# Shaping an antibody against a biotin/lipoyl-binding carrier protein

The target is a bacterial biotin/lipoyl-binding carrier protein: MPEEVKASITGVVFEVLAKPGDRVGAGDPILVLESMKMEIPVEAPRAGIVREVKAKEGETVQEGDTVALLE

The starting binder is an antibody Fv: VH: QVQLLQSGAELVRPGASVTLSCKASGYTFTDSSIHWVKQTPVRGLDWIGAFLPKIDLTASNQKVKGRAILTADKSSSTAYMELRSLTSEDSAVYYCTRLDDDGVNLVWGTGTTVTVSS VL: DVLMTQTPLSLPVSLGGQASISCRSSQSSQSKYLGNSLEWYLQKPGQSPKLLIYKISNRASGVPDRFSGSGSGTDFTLKISRVETEDLGVYYCFQIFHSTGTFGGGTKLEIK

Here is the predicted structure of the unmutated complex.
Amino acid sequence: MPEEVKASITGVVFEVLAKPGDRVGAGDPILVLESMKMEIPVEAPRAGIVREVKAKEGETVQEGDTVALLE
Amino acid sequence: QVQLLQSGAELVRPGASVTLSCKASGYTFTDSSIHWVKQTPVRGLDWIGAFLPKIDLTASNQKVKGRAILTADKSSSTAYMELRSLTSEDSAVYYCTRLDDDGVNLVWGTGTTVTVSS
Amino acid sequence: DVLMTQTPLSLPVSLGGQASISCRSSQSSQSKYLGNSLEWYLQKPGQSPKLLIYKISNRASGVPDRFSGSGSGTDFTLKISRVETEDLGVYYCFQIFHSTGTFGGGTKLEIK
Repeated sequence: MPEEVKASITGVVFEVLAKPGDRVGAGDPILVLESMKMEIPVEAPRAGIVREVKAKEGETVQEGDTVALLE
Repeated sequence: QVQLLQSGAELVRPGASVTLSCKASGYTFTDSSIHWVKQTPVRGLDWIGAFLPKIDLTASNQKVKGRAILTADKSSSTAYMELRSLTSEDSAVYYCTRLDDDGVNLVWGTGTTVTVSS
Repeated sequence: DVLMTQTPLSLPVSLGGQASISCRSSQSSQSKYLGNSLEWYLQKPGQSPKLLIYKISNRASGVPDRFSGSGSGTDFTLKISRVETEDLGVYYCFQIFHSTGTFGGGTKLEIK
């Protein structure tokens, strides 16, 4: 069952750090948002392998949007 | 009215800690970050750090890392800064401020004077 | 570490005159998606600082159009036409870069 990685806050995708196939641990950053003049990492909720990164750099995402999937 | 009301003046001894408060009103507390700024006559304004209440995210100046602890109580819309291991160099006026990208609602607090003396 | 250098440190001006304040950063803080966040603040004697300009050139609400900001990259300027007594105080530039804020050293605007 893939797990959804969700944006914690509304913001612009500043940098995508993970790609499909990457192994990540809990707390590892998947991508970085820019919001309220802060850089905000969106972190893996658990260890897993990145299946997909849905969000693209420059895209605005809303709080709660799925930005990546973990296997 | 957007307001940031800061706690009153503090007179403290070297080596002690102090906690400053910043009560926000007139907006949704989690919609903005709170920034803390130090002011002295010699150095002017020095940015200390920021706290983002929505996700409890903190960023701080490396010069004060480990000594300045930024927190908040969302139920009372109050931000806090604890300064530890005070020296006379920490004597200053401290502001909280609401900064966001559009600048429309940017407000500075009233300031808190901290005096560290032996 | 980003440094913000303001010049001049003290700026005497005649009432009704013009003032120009320079702010130079040691590196560009421009986000490719969000642009530059350079801001200008005024602190009048005995008061908290107040926002004048955000994102280089946008005036905050209630700021007269005799204040104008300009610049790009690492060099920025605040201009004040027809200086009034209400304009006296210390001006600061400010940027946030990678979640870290930096103020310039300040420019004190004074009447000759």

The site centers on target M36, K37, M38, E39 and I40, flanked by nonpolar I9, V12 and F14 and acidic E34, E57 and E63. Initially, heavy CDR-H2 covers the methionines, light CDR-L1 lies against V12 and F14, and light CDR-L3 meets K37 and E39.

Binder residues are labeled heavy or light; all others belong to the target. Numbering is sequential along each chain. All structures and outcomes are computational predictions, not experimental measurements.

## Trial 1

What happens with heavy D31→L, light Y33→F and light S99→Y? The variant scores below the starting design, which remains the current lead. Lacking its hydroxyl, light F33 keeps E57 and G58 but leaves V12 and F14. Light Y99 bonds to target E39 through its own backbone, while light H98 loses that residue. Heavy position 31 still only grazes M36.

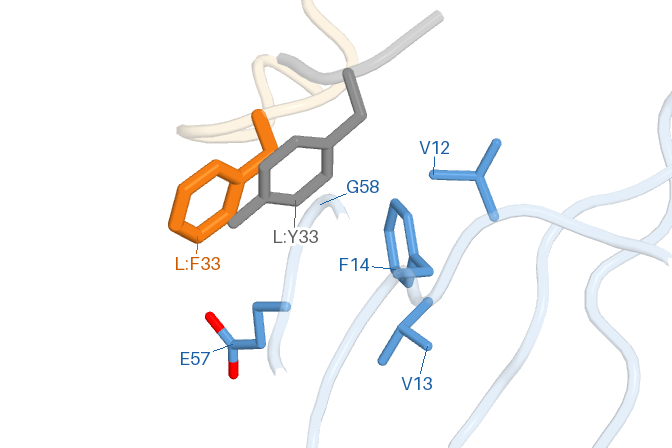
Light Y33→F near target V12, F14, E57 and G58, with the old side chain gray, the new one orange and target residues blue. Only one of the repeated predictions is pictured each time, with dashes for its possible hydrogen bonds; the text counts only contacts that most of the models share.

## Trial 2

How do heavy S33→L and heavy G103→L fare? They score above the start and become the current lead. Heavy L33 rests against M36 and M38, which serine hardly reached. Heavy L103 adds contact with M36 and a backbone hydrogen bond to K37. Covering the methionines plausibly outweighs some packing lost elsewhere.

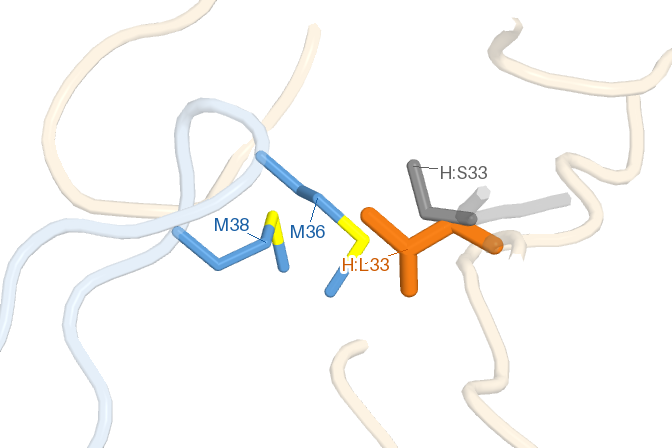
Heavy S33→L beside target M36 and M38.

## Trial 3

What about heavy N105→L, light L34→G and light S99→N? This design is predicted to bind better, so all three carry forward. Light N99 retains serine's hydrogen bond to the target E39 backbone and adds packing there, a possible source of the gain. Light G34 largely releases E34, and heavy position 105 has no stable contact either way.

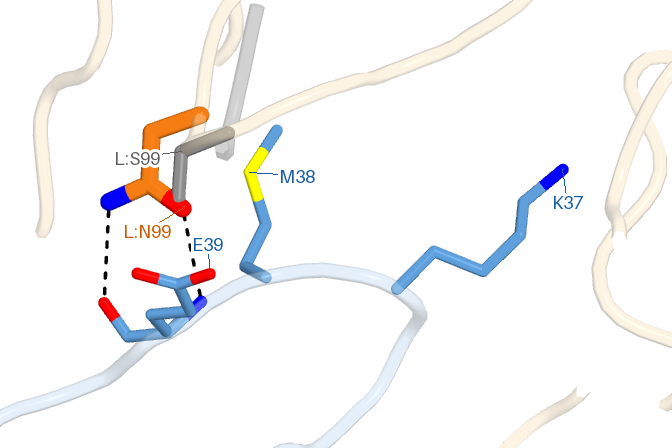
Light S99→N beside target K37, M38 and E39.

## Trial 4

Where do heavy L33→V, heavy A50→I and light N99→I land? Inferior by the score, they are dropped. Heavy V33 keeps both methionines and heavy I50 gains M38, but heavy L103 leaves M36. Light I99, lacking a polar side chain, loses both the hydrogen bond and the packing with target E39.

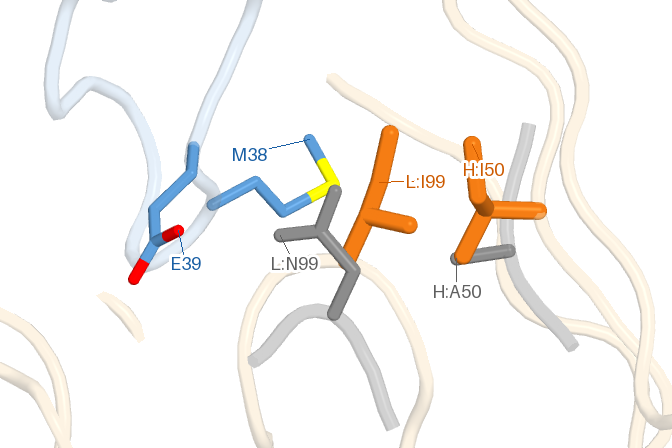
Light N99→I and heavy A50→I near target M38 and E39.

## Trial 5

What follows from heavy L33→I, heavy L52→I and heavy L99→H? The score is about level, and the current lead stays. Heavy I33 gives up M38, while heavy I52 moves from M36 to M38 and I40. Heavy H99 bonds to the M36 backbone and reaches K37, perhaps offsetting heavy L103's loss of both residues.

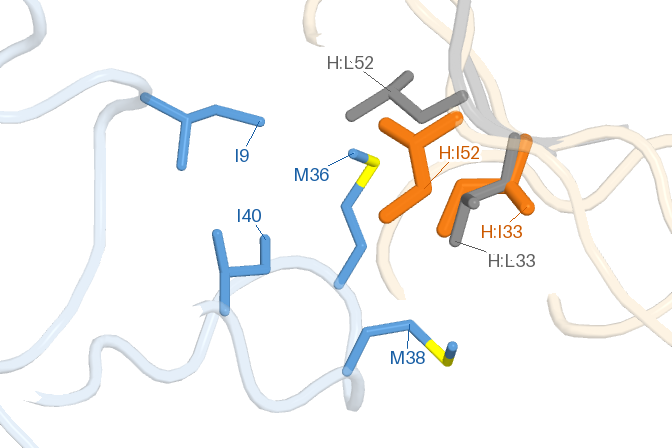
Heavy L52→I and heavy L33→I among target I9, M36, M38 and I40.

## Trial 6

How do heavy L57→I, heavy L99→Y and light S31→D compare? They score below the current lead. Heavy I57 loses I40, and heavy Y99 trades M36 for K37. Light D31 replaces a hydrogen bond to E34 with a nearby negative charge, which probably repels it.

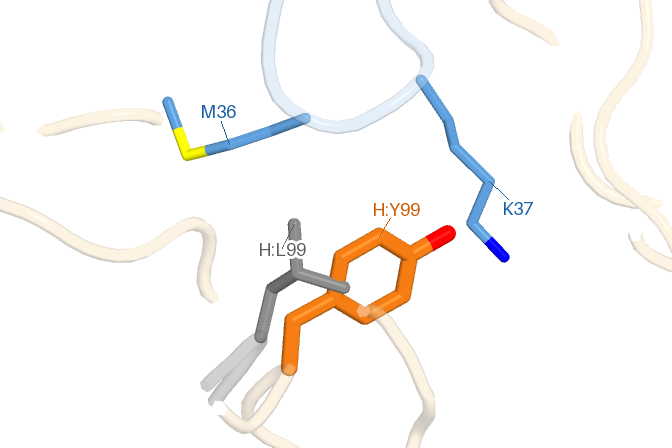
Heavy L99→Y beside target M36 and K37.

## Trial 7

What if heavy L33→R accompanies heavy L52→A? The pair scores far below the current lead. No reliable pose emerges, so contacts cannot explain the result. Both leucines touched M36, and a charge plus a much shorter side chain may suit that nonpolar surface poorly.

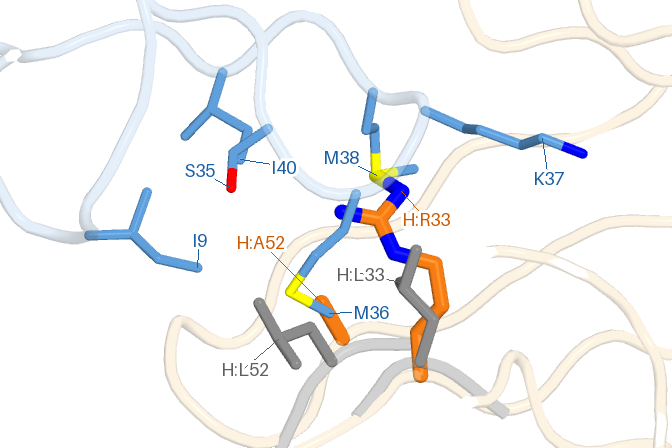
Heavy L33→R and heavy L52→A with target I9, M36, M38 and I40.

## Trial 8

What do heavy L103→I and light N99→L do? The variant is predicted to bind far worse than the current lead. Heavy I103, branching nearer its backbone, loses leucine's contacts with M36 and K37, including the hydrogen bond. Light L99 still touches target M38 and E39 but cannot supply asparagine's hydrogen bond.

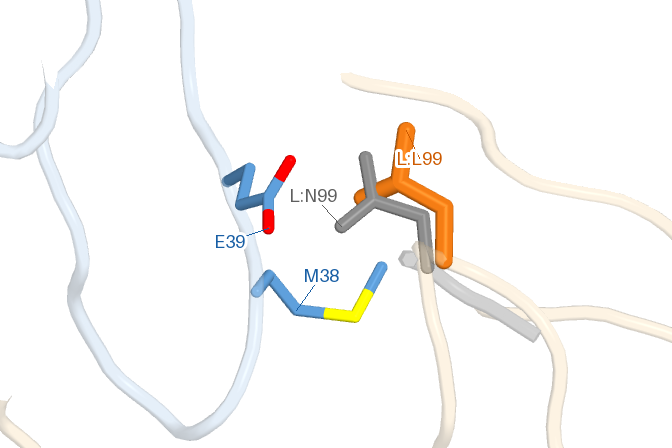
Light N99→L beside target M38 and E39.

## Trial 9

How about heavy L33→R, heavy A59→G and light Y33→R? They are far inferior by the score, and the binder cannot be placed with confidence. Arginines replace side chains that covered M36 and M38, and V12, F14 and G58, possibly disrupting both patches. Heavy A59 only brushed M38.

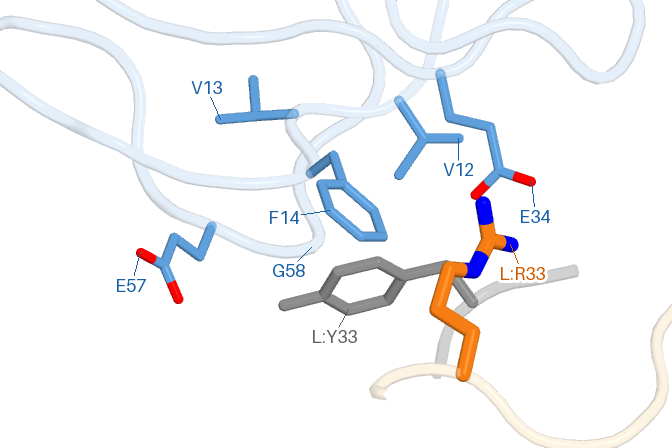
Light Y33→R, laid onto the earlier design's pose, near target V12, F14, E57 and G58.

## Trial 10

What comes of heavy L99→R, light K32→N and light N99→F? The design scores far below the current lead, and its pose shifts. Heavy R99 loses M36. Light N32 gives up lysine's F14 contacts and E57 salt bridge, while light F99 leaves target M38 and E39 for P41. The bridge from heavy K54 to E63 also disappears.

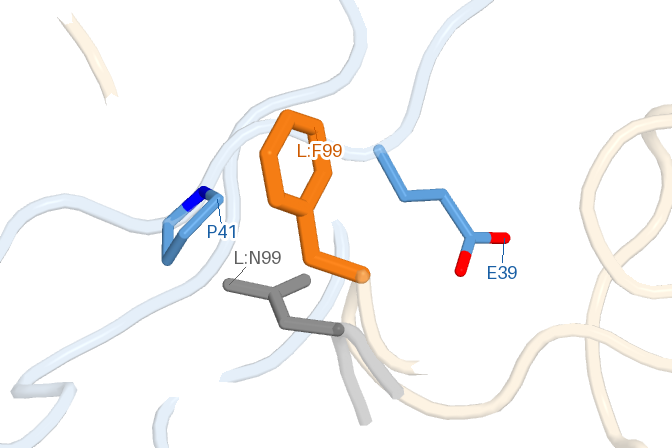
Light N99→F near target E39 and P41, with the old binder laid onto the new pose.

## Trial 11

Where do heavy A50→W, heavy L99→D and light G34→H leave the design? It is predicted to bind far worse. Heavy W50 gains M38 and light H34 bonds to E34, but heavy D99 and heavy L103 both lose M36, and K37 loses a hydrogen bond and packing. Those central contacts may matter more than the additions.

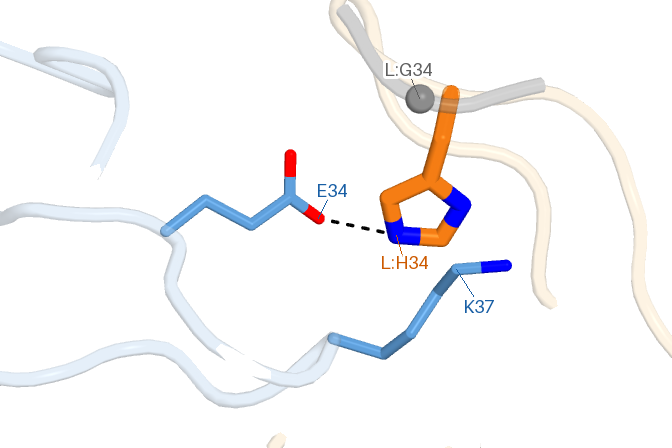
Light G34→H beside target E34 and K37.

## Trial 12

What is the effect of heavy L33→M, heavy L103→E and light E39→Q? They roughly tie with the current lead, which stays. Heavy M33 preserves packing on both methionines, and heavy E103 keeps only its packing on K37. Light Q39 loses the K37 salt bridge. The contacts do not explain why these losses are tolerated.

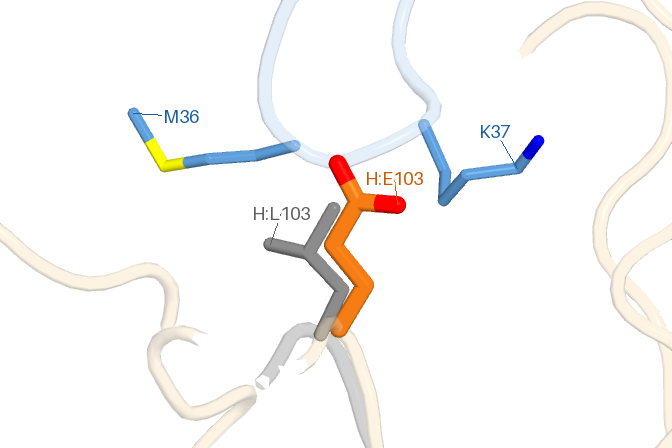
Heavy L103→E beside target M36 and K37.

## Trial 13

How do heavy L52→Y and heavy L99→E perform? They are inferior to the current lead by the score. Both still touch M36, and the tyrosine adds I9, so no lost contact accounts for this. Placing a carboxylate against methionine may be costly.

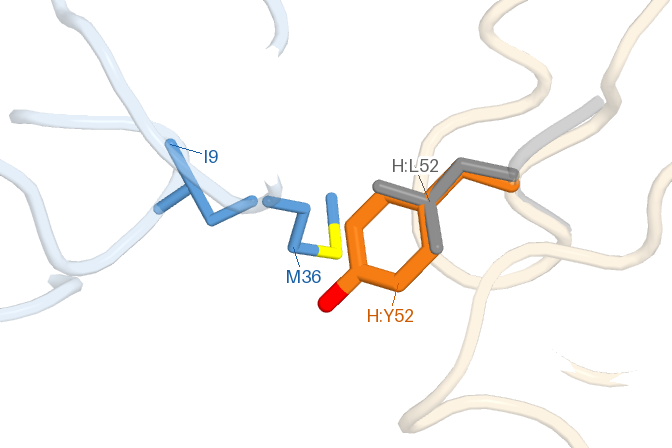
Heavy L52→Y beside target I9 and M36.

## Trial 14

What happens with heavy H35→F, heavy L57→F and light S31→G? Superior by the score, this becomes the current lead. Heavy F35 settles against M38, which histidine only skimmed, and heavy F57 adds M38 and P41 to leucine's I40 contact. Light G31 loses its E34 hydrogen bond, but the light G34 backbone supplies one. Broader nonpolar coverage plausibly helps.

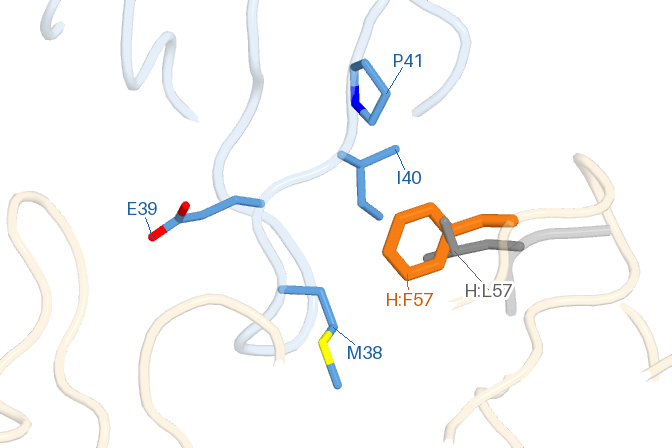
Heavy L57→F along target M38, E39, I40 and P41.

## Trial 15

What about heavy F57→Y, light I96→Y and light N99→F? They score far below the current lead. Heavy Y57 gains a hydrogen bond to the target E39 backbone, while light F99 loses one despite packing more widely. Light Y96 still touches K37, but K37 loses its bonds to heavy L103 and light E39. The added bulk may displace these polar partners.

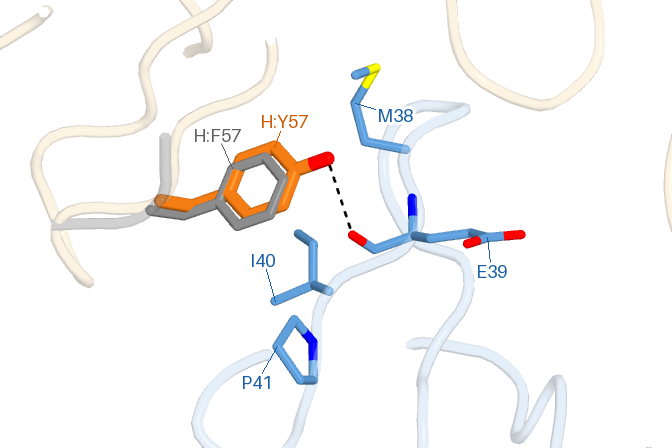
Heavy F57→Y along target M38, E39, I40 and P41.

## Trial 16

How do heavy L52→D, light G31→D and light K32→Q fare? The variant is predicted to bind worse than the current lead. Heavy D52 scarcely reaches M36, light D31 finds no stable partner, and light Q32 loses F14 and the E57 salt bridge. A more negative loop probably suits this acidic surface poorly.

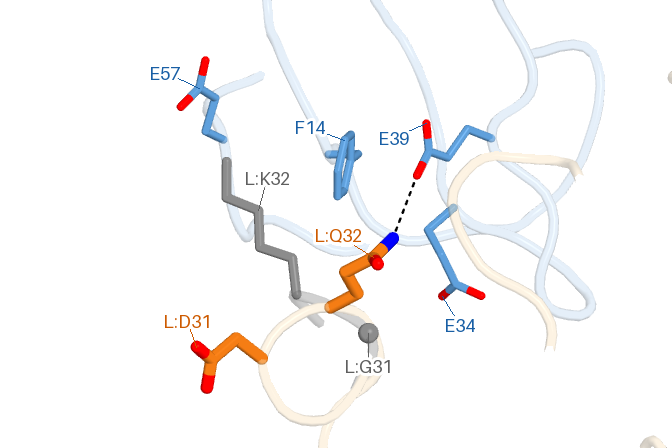
Light K32→Q and light G31→D near target F14, E34, E39 and E57.

## What this target wants

The best design comes from trial 14 and scores far above the start, with a confidently predicted interface. It carries heavy S33→L, H35→F, L57→F, G103→L and N105→L, plus light S31→G, L34→G and S99→N.

Its sequence is: VH: QVQLLQSGAELVRPGASVTLSCKASGYTFTDSLIFWVKQTPVRGLDWIGAFLPKIDFTASNQKVKGRAILTADKSSSTAYMELRSLTSEDSAVYYCTRLDDDLVLLVWGTGTTVTVSS VL: DVLMTQTPLSLPVSLGGQASISCRSSQSSQGKYGGNSLEWYLQKPGQSPKLLIYKISNRASGVPDRFSGSGSGTDFTLKISRVETEDLGVYYCFQIFHNTGTFGGGTKLEIK

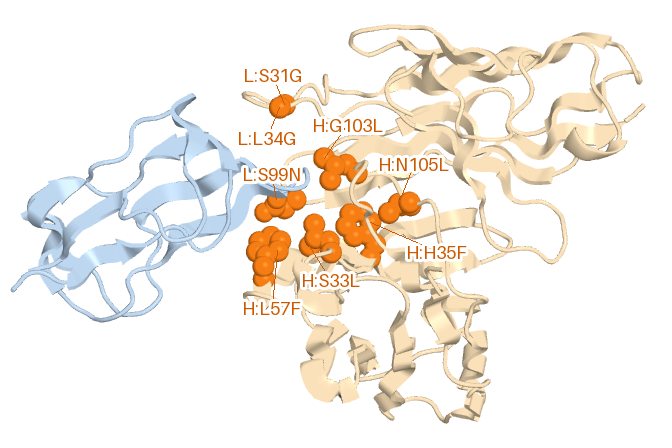
The final complex, with the target pale blue, the binder pale orange and side chains that differ from the start as orange spheres.

Because changes always come in groups, preferences at single positions are inferences. The predictions favor nonpolar cover for the methionines: leucines at heavy 33, 52, 99 and 103 around M36, and phenylalanines at heavy 35 and 57 on M38. Some combinations are tolerated, including ones with isoleucine or methionine at heavy 33.

Around that core, they favor light Y33 over V12 and F14, and a small hydrogen-bonding side chain at light 99 facing the target E39 backbone. Complementary charges pair light K32 with E57, heavy K54 with E63, and light E39 with K37, although the last appears dispensable in one combination.

The predictions disfavor designs with charges at heavy 33 or 99, aspartate at light 31, no lysine at light 32, or bulky hydrophobic side chains at light 99. They tend to favor extra packing when the existing hold on M36, K37 and the target E39 backbone survives.